The target is a bacterial protein of the GIY-YIG nuclease family. Its site combines strand, helix and loop, with a hydrophobic patch bordered by charged, mostly basic side chains.

Target sequence: MTDMLYVARSRSLQDWGGEVGLTKHLYKVGLGVGTAKDIEQSLSAAQCAGRGDWSVIKCVEAEGLDEADALTRLAAKEALIDPRYYPQIKGERGIVKVKPANVENHFLVQNALAGEHQKAVRVIPLTIAAYLLRAAAG

Starting minibinder, 65 residues: MERLRREFIRILRREYGEEPVAQVVPDLEEAETEEELRHTFRIASEIAEEMREEEERRTGRGPHN

A model of the two together, with the target as the first chain:
Amino acid sequence: MTDMLYVARSRSLQDWGGEVGLTKHLYKVGLGVGTAKDIEQSLSAAQCAGRGDWSVIKCVEAEGLDEADALTRLAAKEALIDPRYYPQIKGERGIVKVKPANVENHFLVQNALAGEHQKAVRVIPLTIAAYLLRAAAG
Amino acid sequence: MERLRREFIRILRREYGEEPVAQVVPDLEEAETEEELRHTFRIASEIAEEMREEEERRTGRGPHN
Repeated sequence: MTDMLYVARSRSLQDWGGEVGLTKHLYKVGLGVGTAKDIEQSLSAAQCAGRGDWSVIKCVEAEGLDEADALTRLAAKEALIDPRYYPQIKGERGIVKVKPANVENHFLVQNALAGEHQKAVRVIPLTIAAYLLRAAAG
Repeated sequence: MERLRREFIRILRREYGEEPVAQVVPDLEEAETEEELRHTFRIASEIAEEMREEEERRTGRGPHN
């Protein structure tokens, strides 16, 4: 039984976010079943947020995690898009606006606590996804 | 599977250079199955390509190959 907490992106949705002045750092966080490939195929086939180009960046085993609880924890750190105000996401939940500075600060603090002062932190989809997974999982 | 992982890392380094690849290597090392490794390689390749394209926009230089 493999419920997975995942982070996915749609490049076309991210382009929309940049065009309308939100952010291009839009990610979807949620629970899915199967491999990363299974989950991204399911998101794309369902046209989540009206988009067919979803890629799952990273996912982890959920271990009895509730999706609503995970999104509530995430909302304490990052802003989730309210679908009532953005019809373009077609009612989709779990679309988060990620602030790159929060991602950078998260890993800089982790590296400093581990004594790894030389480890560079780049804000890229993989580090963003790792940050989001940690924030959602608690 | 260790041979495949090393080959994927080698391909990324040759194509994109050591600096961008260093950012994605930990995820390739975390993959536990061939399916996870192939998926992660695709994602890492996409990210590295985006980093190259972003650098080209900032510097005004086009692709060299």

None of these binders was made or assayed, so every structure and outcome is a prediction.

In the starting model, binder helices 2 and 3 covered the patch formed by target Ile57, Ile124, Pro125 and Leu126, chiefly through binder Val24, Ile43 and Ile47. Around it, the binder formed salt bridges with target Arg9, Arg11, Glu40, Lys58 and Arg122. Each mutant was built on and compared with the template, meaning the best design up to that point.

## Mutant 1: Q23N

With Q23N engineered into the binder, the target was predicted to find it an essentially unchanged partner. Gln23 on helix 2 lay against target Arg122, and the shorter amide of asparagine did the same. The starting design remained the template.

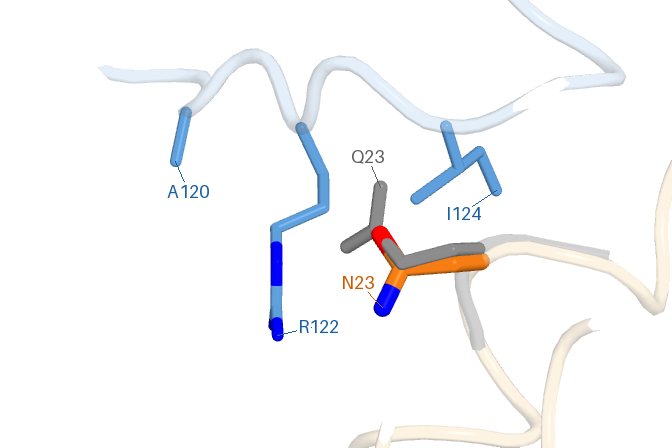
Q23N beside target Ala120, Arg122 and Ile124, with the old side chain in gray, the new one in orange and target residues in blue. Here and below, any dashes link polar atoms that lie close in one sampled model; the description keeps to bonds found in a majority of the models.

## Mutant 2: R42Y+I43M

R42Y+I43M was computed to be strongly affinity-lowering and was dropped. On helix 3, Arg42 had paired with target Glu40, while Ile43 sat against target Ile57 and Leu126. The mutant could not be placed reliably on the target. Either the lost charge or the altered hydrophobic shape could have been responsible.

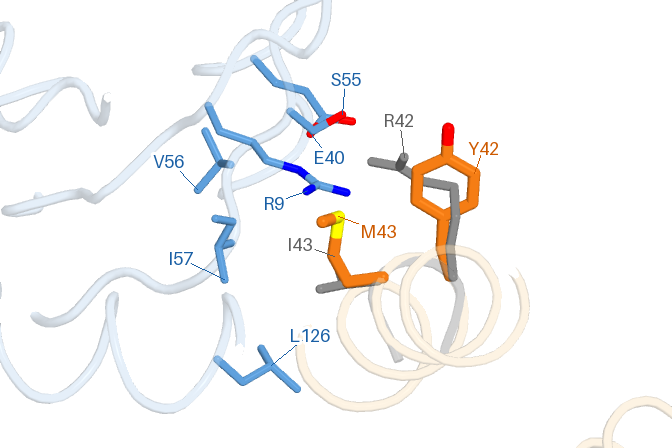
R42Y+I43M with target Glu40, Ile57 and Leu126.

## Mutant 3: Q23N+E29F

With Q23N+E29F, predicted binding ranked alongside that of the template, which was retained. Asn23 again met target Arg122. Position 29, also on helix 2, made no lasting contact as either glutamate or phenylalanine, so the ring presumably had nothing to bury itself against.

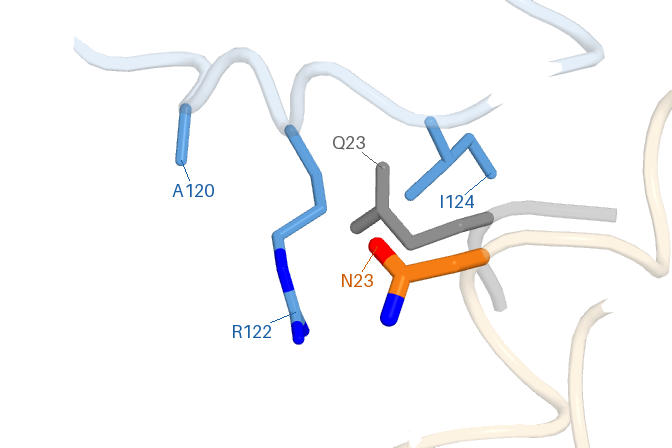
The Q23N edit with target Ala120, Arg122 and Ile124.

## Mutant 4: D27S+E50R

Adding D27S+E50R was expected to make binding much weaker, and neither edit was kept. Asp27 on helix 2 had formed a salt bridge with target Lys58, and Glu50 on helix 3 had bridged target Arg9 and Arg11. No dependable binding mode emerged for the mutant. An arginine facing those arginines would plausibly be repelled, although its effect cannot be separated from the serine's.

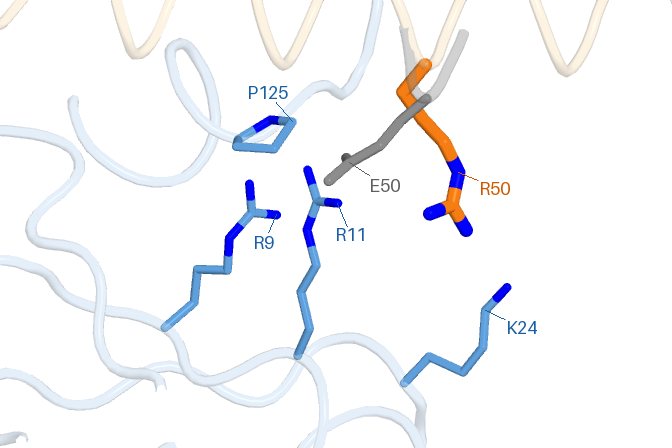
The E50R edit with target Arg9, Arg11, Lys24 and Pro125.

## Mutant 5: D27F

The modelled affinity of D27F was higher than the template's. Asp27 had touched target Leu126 while pairing with Lys58. Phe27 gave up the salt bridge and lay across target Lys58, Leu126 and Thr127. Lysine and threonine both offer nonpolar carbon, and covering it was apparently worth more than the ion pair. This mutant became the template.

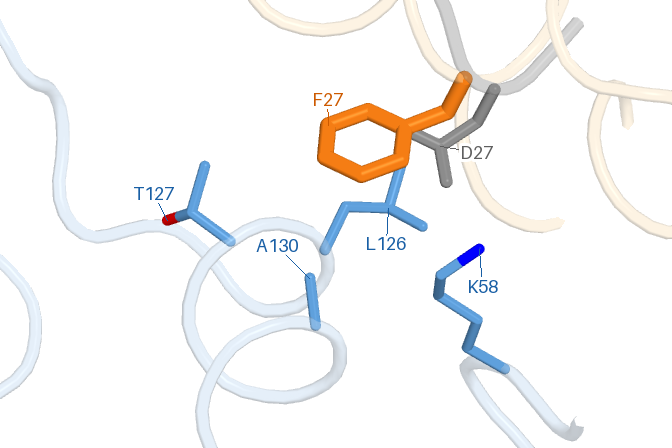
D27F with target Lys58, Leu126, Thr127 and Ala130.

## Mutant 6: Q23E+E50L

With Q23E+E50L built in, the target was predicted to find the binder a far looser partner, so the template stood. Glu23 stayed against target Arg122, but Leu50 only grazed target Arg9 and Arg11, with no charge to pair with them. The salt bridges from binder Glu19 to target Arg122 and from binder Glu46 to target Arg9 also disappeared. Removing Glu50 seems the likelier cause, though it was not tested alone.

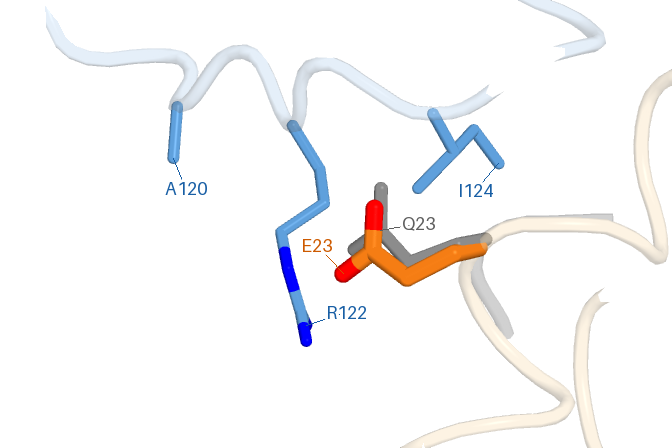
The Q23E edit with target Ala120, Arg122 and Ile124.

## Mutant 7: E19D+H39Q

E19D+H39Q came out as sharply affinity-lowering in the prediction and was set aside. On helix 2, the shorter Asp19 lost the salt bridge to target Arg122. On helix 3, Gln39 preserved the histidine's contact with target Ala36 and its hydrogen bond to the Val56 backbone. Binder Phe27 also slipped off target Lys58. These changes do not settle which edit caused so large a drop.

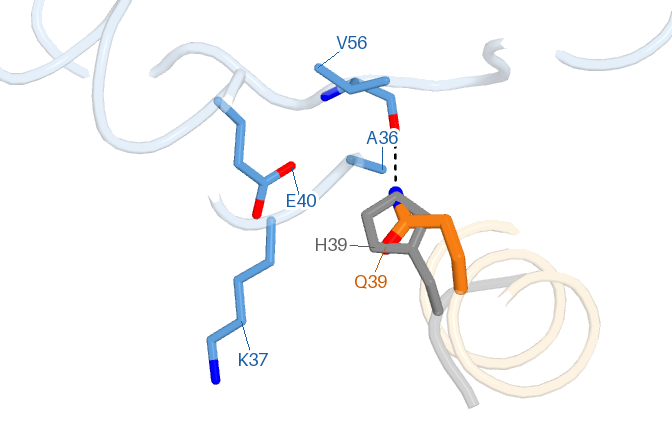
The H39Q edit with target Ala36, Lys37, Glu40 and Val56.

## Mutant 8: F27E

With F27E, the design ranked below the template as a predicted binder. Glu27 restored a salt bridge to target Lys58 and still touched Leu126, but lost Thr127. Elsewhere, binder Ile43 left target Leu126, and binder Glu35 came close to the like charge of target Asp38. An acid again appeared to serve less well than the ring, and Phe27 stayed.

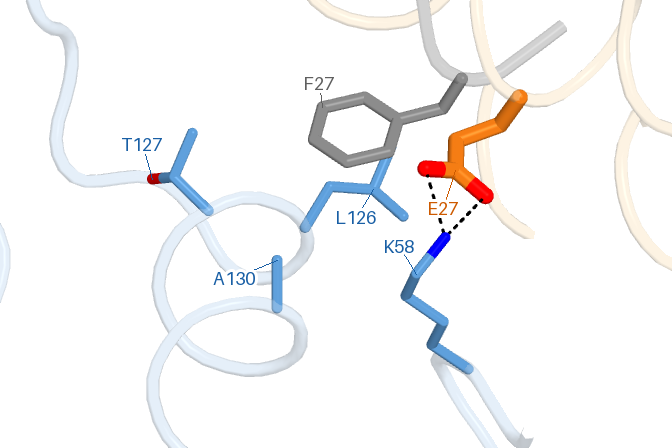
F27E with target Lys58, Leu126, Thr127 and Ala130.

## Mutant 9: I43F

Introducing I43F was expected to weaken binding greatly. Ile43 had nestled against target Ile57 and Leu126 in the middle of the interface, and with phenylalanine there the model found no convincing complex. The space was probably too tight for a ring, so isoleucine was retained.

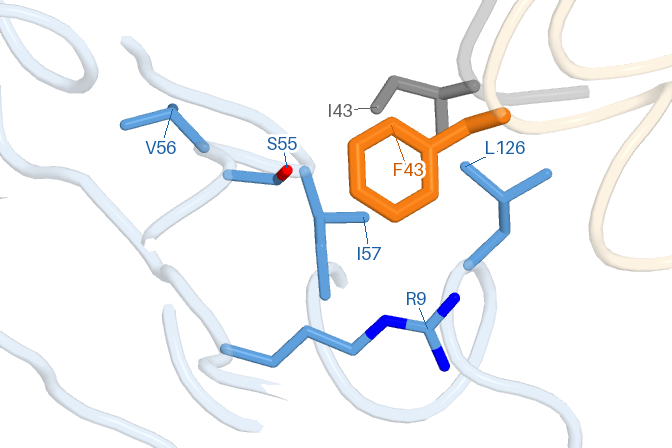
I43F with target Val56, Ile57 and Leu126.

## Mutant 10: I47V+E50H

The computed affinity of I47V+E50H was far lower than the template's, and the pair was discarded. On helix 3, Val47 kept the isoleucine's contacts with target Ile124 and Pro125 but fell short of Leu126. His50 made no persistent contact, leaving target Arg9 and Arg11 without the bridges from Glu50. Once more a large loss accompanied removal of that acid, and once more another edit came with it.

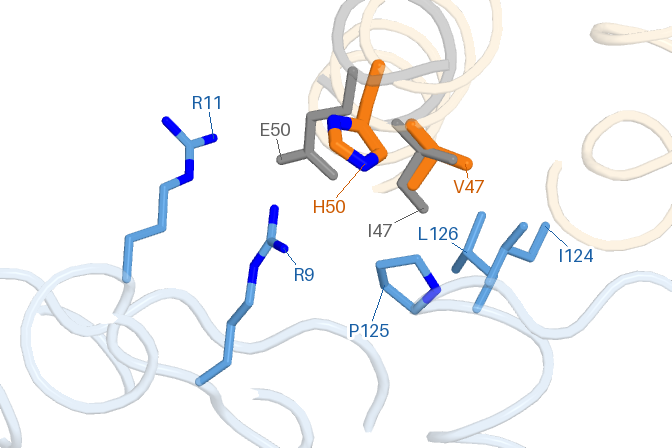
I47V+E50H with target Arg9, Arg11, Ile124, Pro125 and Leu126.

## Mutant 11: F27T+R42H

Engineering in F27T+R42H gave the target a much looser predicted partner, and the template was unchanged. Thr27 reached only target Leu126, giving up Lys58 and Thr127, while His42 did not replace the salt bridge to target Glu40. Binder Ile43 also lost touch with target Leu126. Poorer burial and the missing ion pair may both have contributed.

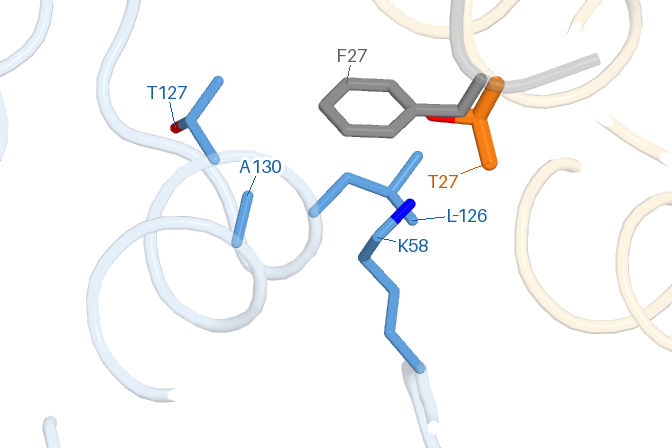
The F27T edit with target Lys58, Leu126, Thr127 and Ala130.

## Mutant 12: A44G+E46M

A44G+E46M was modelled as roughly affinity-preserving and was not carried forward. Position 44 on helix 3 merely brushed target Leu126, with or without its methyl group. Met46 traded the glutamate's salt bridge with target Arg9 for nonpolar contact with the same residue, suggesting that this charge pair was replaceable.

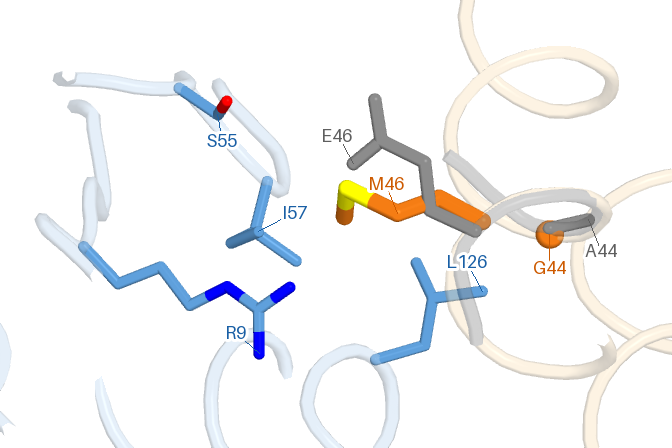
A44G+E46M with target Arg9, Ser55, Ile57 and Leu126.

## Mutant 13: Q23H+I47V

With Q23H+I47V, predicted binding ranked above the template's. His23 rested on target Arg122 as glutamine had, and this time Val47 held target Ile124, Pro125 and Leu126. Binder Met51 gained contact with target Arg122 and Ile124, while binder Glu19 lost its bridge to Arg122. The binder may have settled more snugly against this target loop, but neither edit can take sole credit. Both entered the template, joining Phe27.

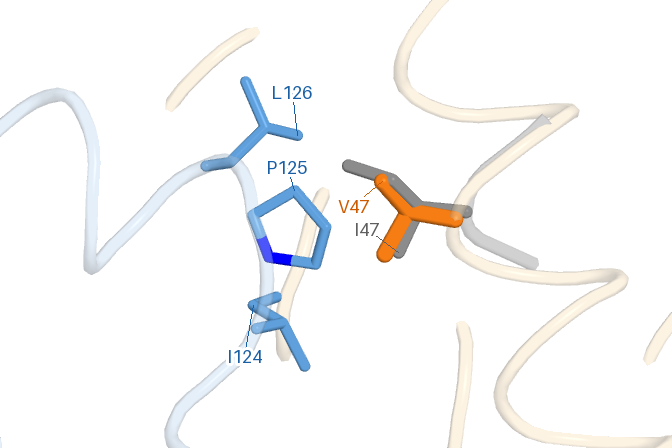
The I47V edit with target Ile124, Pro125 and Leu126.

## Mutant 14: H23N

Adding H23N was predicted to make binding far weaker, so His23 stayed. Both side chains lay against target Arg122, and the contacts do not explain the difference. Asparagine had been as good as glutamine in the starting design. Perhaps the histidine ring offered the arginine a broader face than an amide could, at least in this template.

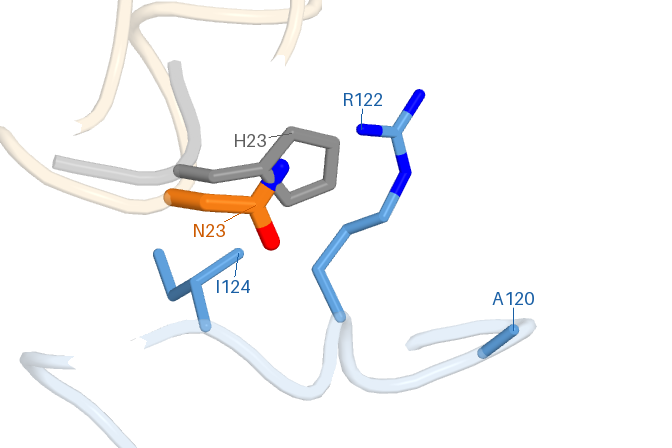
H23N with target Ala120, Arg122 and Ile124.

## Mutant 15: I11R+V47N

The modelled affinity of I11R+V47N exceeded the template's. Binder position 11, on helix 1, had no stable contact with the target before or after. Asn47 kept the valine's contacts with target Ile124, Pro125 and Leu126 and added a hydrogen bond to the Leu126 backbone, although binder Glu46 lost its bridge to target Arg9. Even a hydrophobic patch can expose polar main chain, and satisfying it is a plausible source of the gain, though an indirect effect of I11R remains possible. Both edits passed into the template.

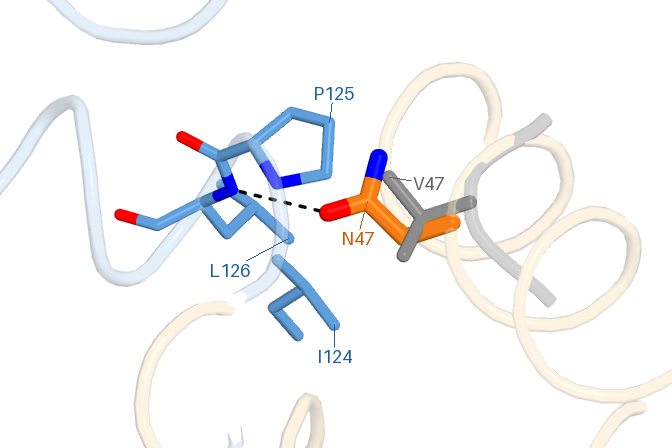
The V47N edit with target Ile124, Pro125 and Leu126.

## Mutant 16: E32R

With E32R installed, the target was expected to find the binder much the same partner. Glu32, in a binder loop, had no regular contact with the target, and Arg32 only skimmed target Glu61. Such a glancing approach of opposite charges evidently added little, and the edit was not kept.

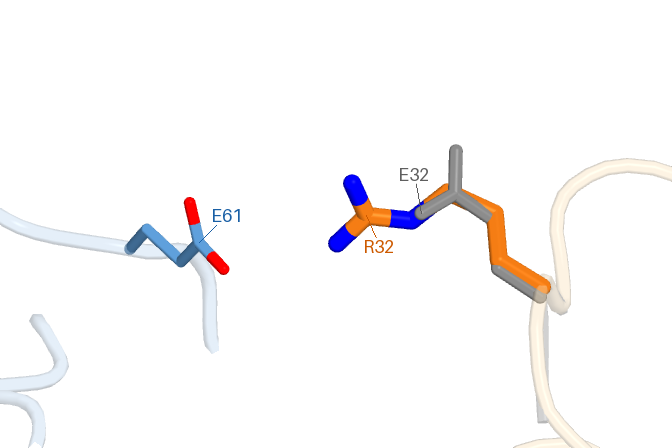
E32R with target Glu61.

## Mutant 17: E19L

E19L was computed to be essentially affinity-preserving, leaving the template as it was. By this stage binder Glu19 hardly reached target Arg122, and Leu19 made no sustained contact. With the salt bridge already gone, there was probably little to lose.

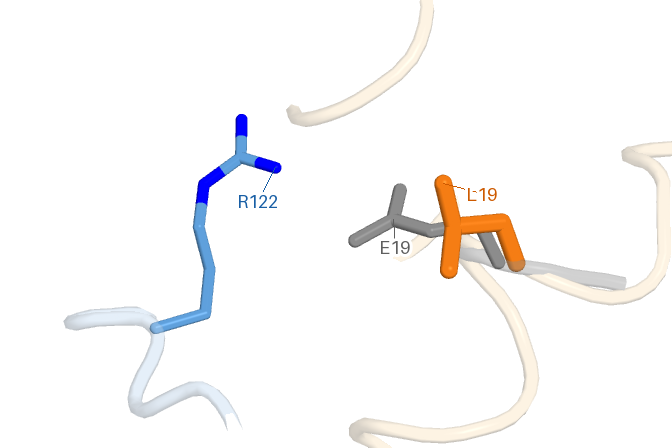
E19L with target Arg122.

## Mutant 18: F27W

With F27W, the design ranked far below the template in predicted binding. Phe27 now fitted among target Lys58, Leu126, Thr127 and Ala130, whereas the tryptophan mutant could not be positioned with any confidence. The indole was probably too bulky for a surface that suited a phenyl ring, and Phe27 was kept.

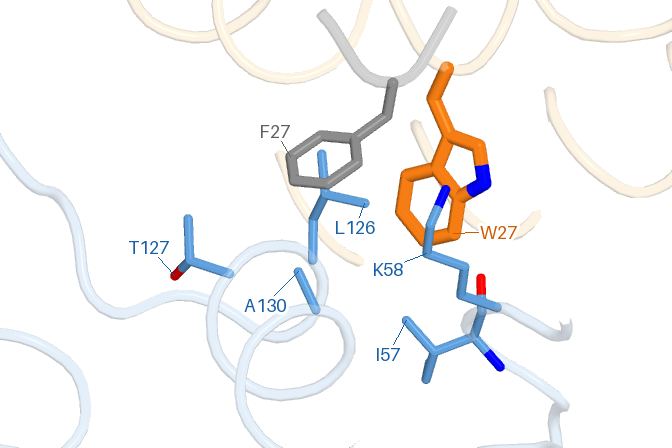
F27W with target Ile57, Lys58, Leu126, Thr127 and Ala130.

## Mutant 19: N47W

Adding N47W was expected to make binding weaker, and it was not adopted. Trp47 still touched target Ile124 and Pro125 and reached Arg122, but lost both the contact with Leu126 and the backbone hydrogen bond. Binder Met51 came away from target Arg122 and Ile124, so the large ring seems to have gained its contact at a neighbour's expense.

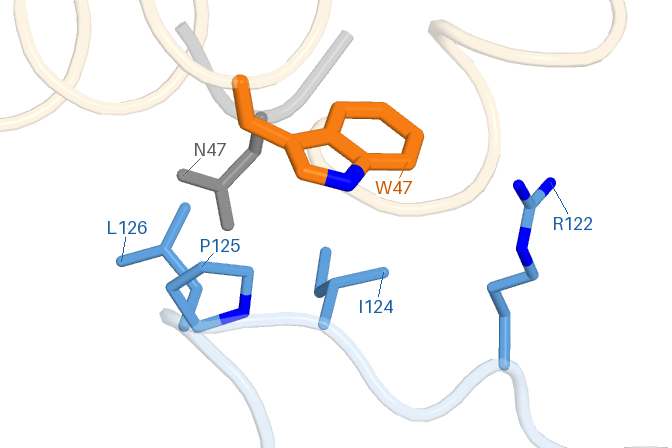
N47W with target Arg122, Ile124, Pro125 and Leu126.

## The final design

The best design was mutant 15, which differed from the start by I11R+Q23H+D27F+I47N. It ranked far above the start in predicted binding, and its interface was modelled with confidence.

Final sequence: MERLRREFIRRLRREYGEEPVAHVVPFLEEAETEEELRHTFRIASENAEEMREEEERRTGRGPHN

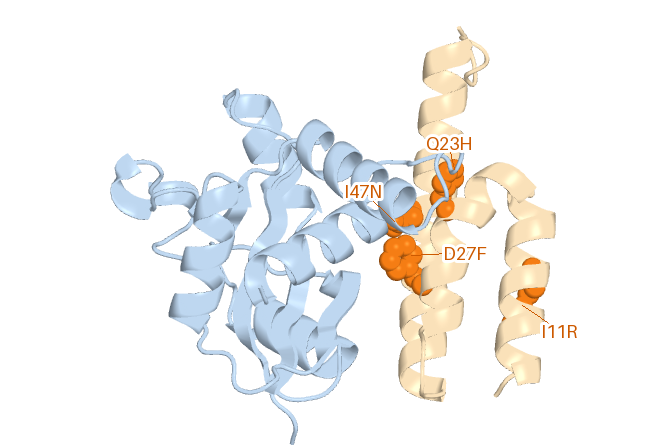
The whole final complex, with the target in pale blue, the binder in pale orange and the side chains that differ from the start as orange spheres.

## What the target wants from a binder

The predictions favor closely fitted hydrophobic cover around target Leu126, supplied by binder Val24, Phe27 and Ile43. Phenylalanine at 27 did better than either acid, despite the nearby target Lys58. Against the target's stretch from Ala120 to Leu126, they favor histidine at binder position 23, with Met51 alongside and a compact residue at 47. Asparagine served there in the best design, where it could hydrogen-bond to the target backbone.

Around this core, the models favor complementary charge. Binder Glu50 faced target Arg9 and Arg11, and binder Arg42 faced target Glu40. Every mutant that replaced either fared much worse, though always with a second edit present. The final model also paired binder Glu30 with target Lys58 and binder Glu54 with target Arg122, while binder Glu35 and His39 hydrogen-bonded to target Thr35 and the Val56 backbone, respectively. None of these was tested alone. Binder positions 29, 32, 44 and 46 tolerated the edits tried, as did 19 once its salt bridge had gone.

The predictions argue against oversized rings in the binder, namely tryptophan at 27 or 47 and phenylalanine at 43. They also disfavor exchanging His23 for asparagine and, with less certainty, giving up the charges at 42 and 50.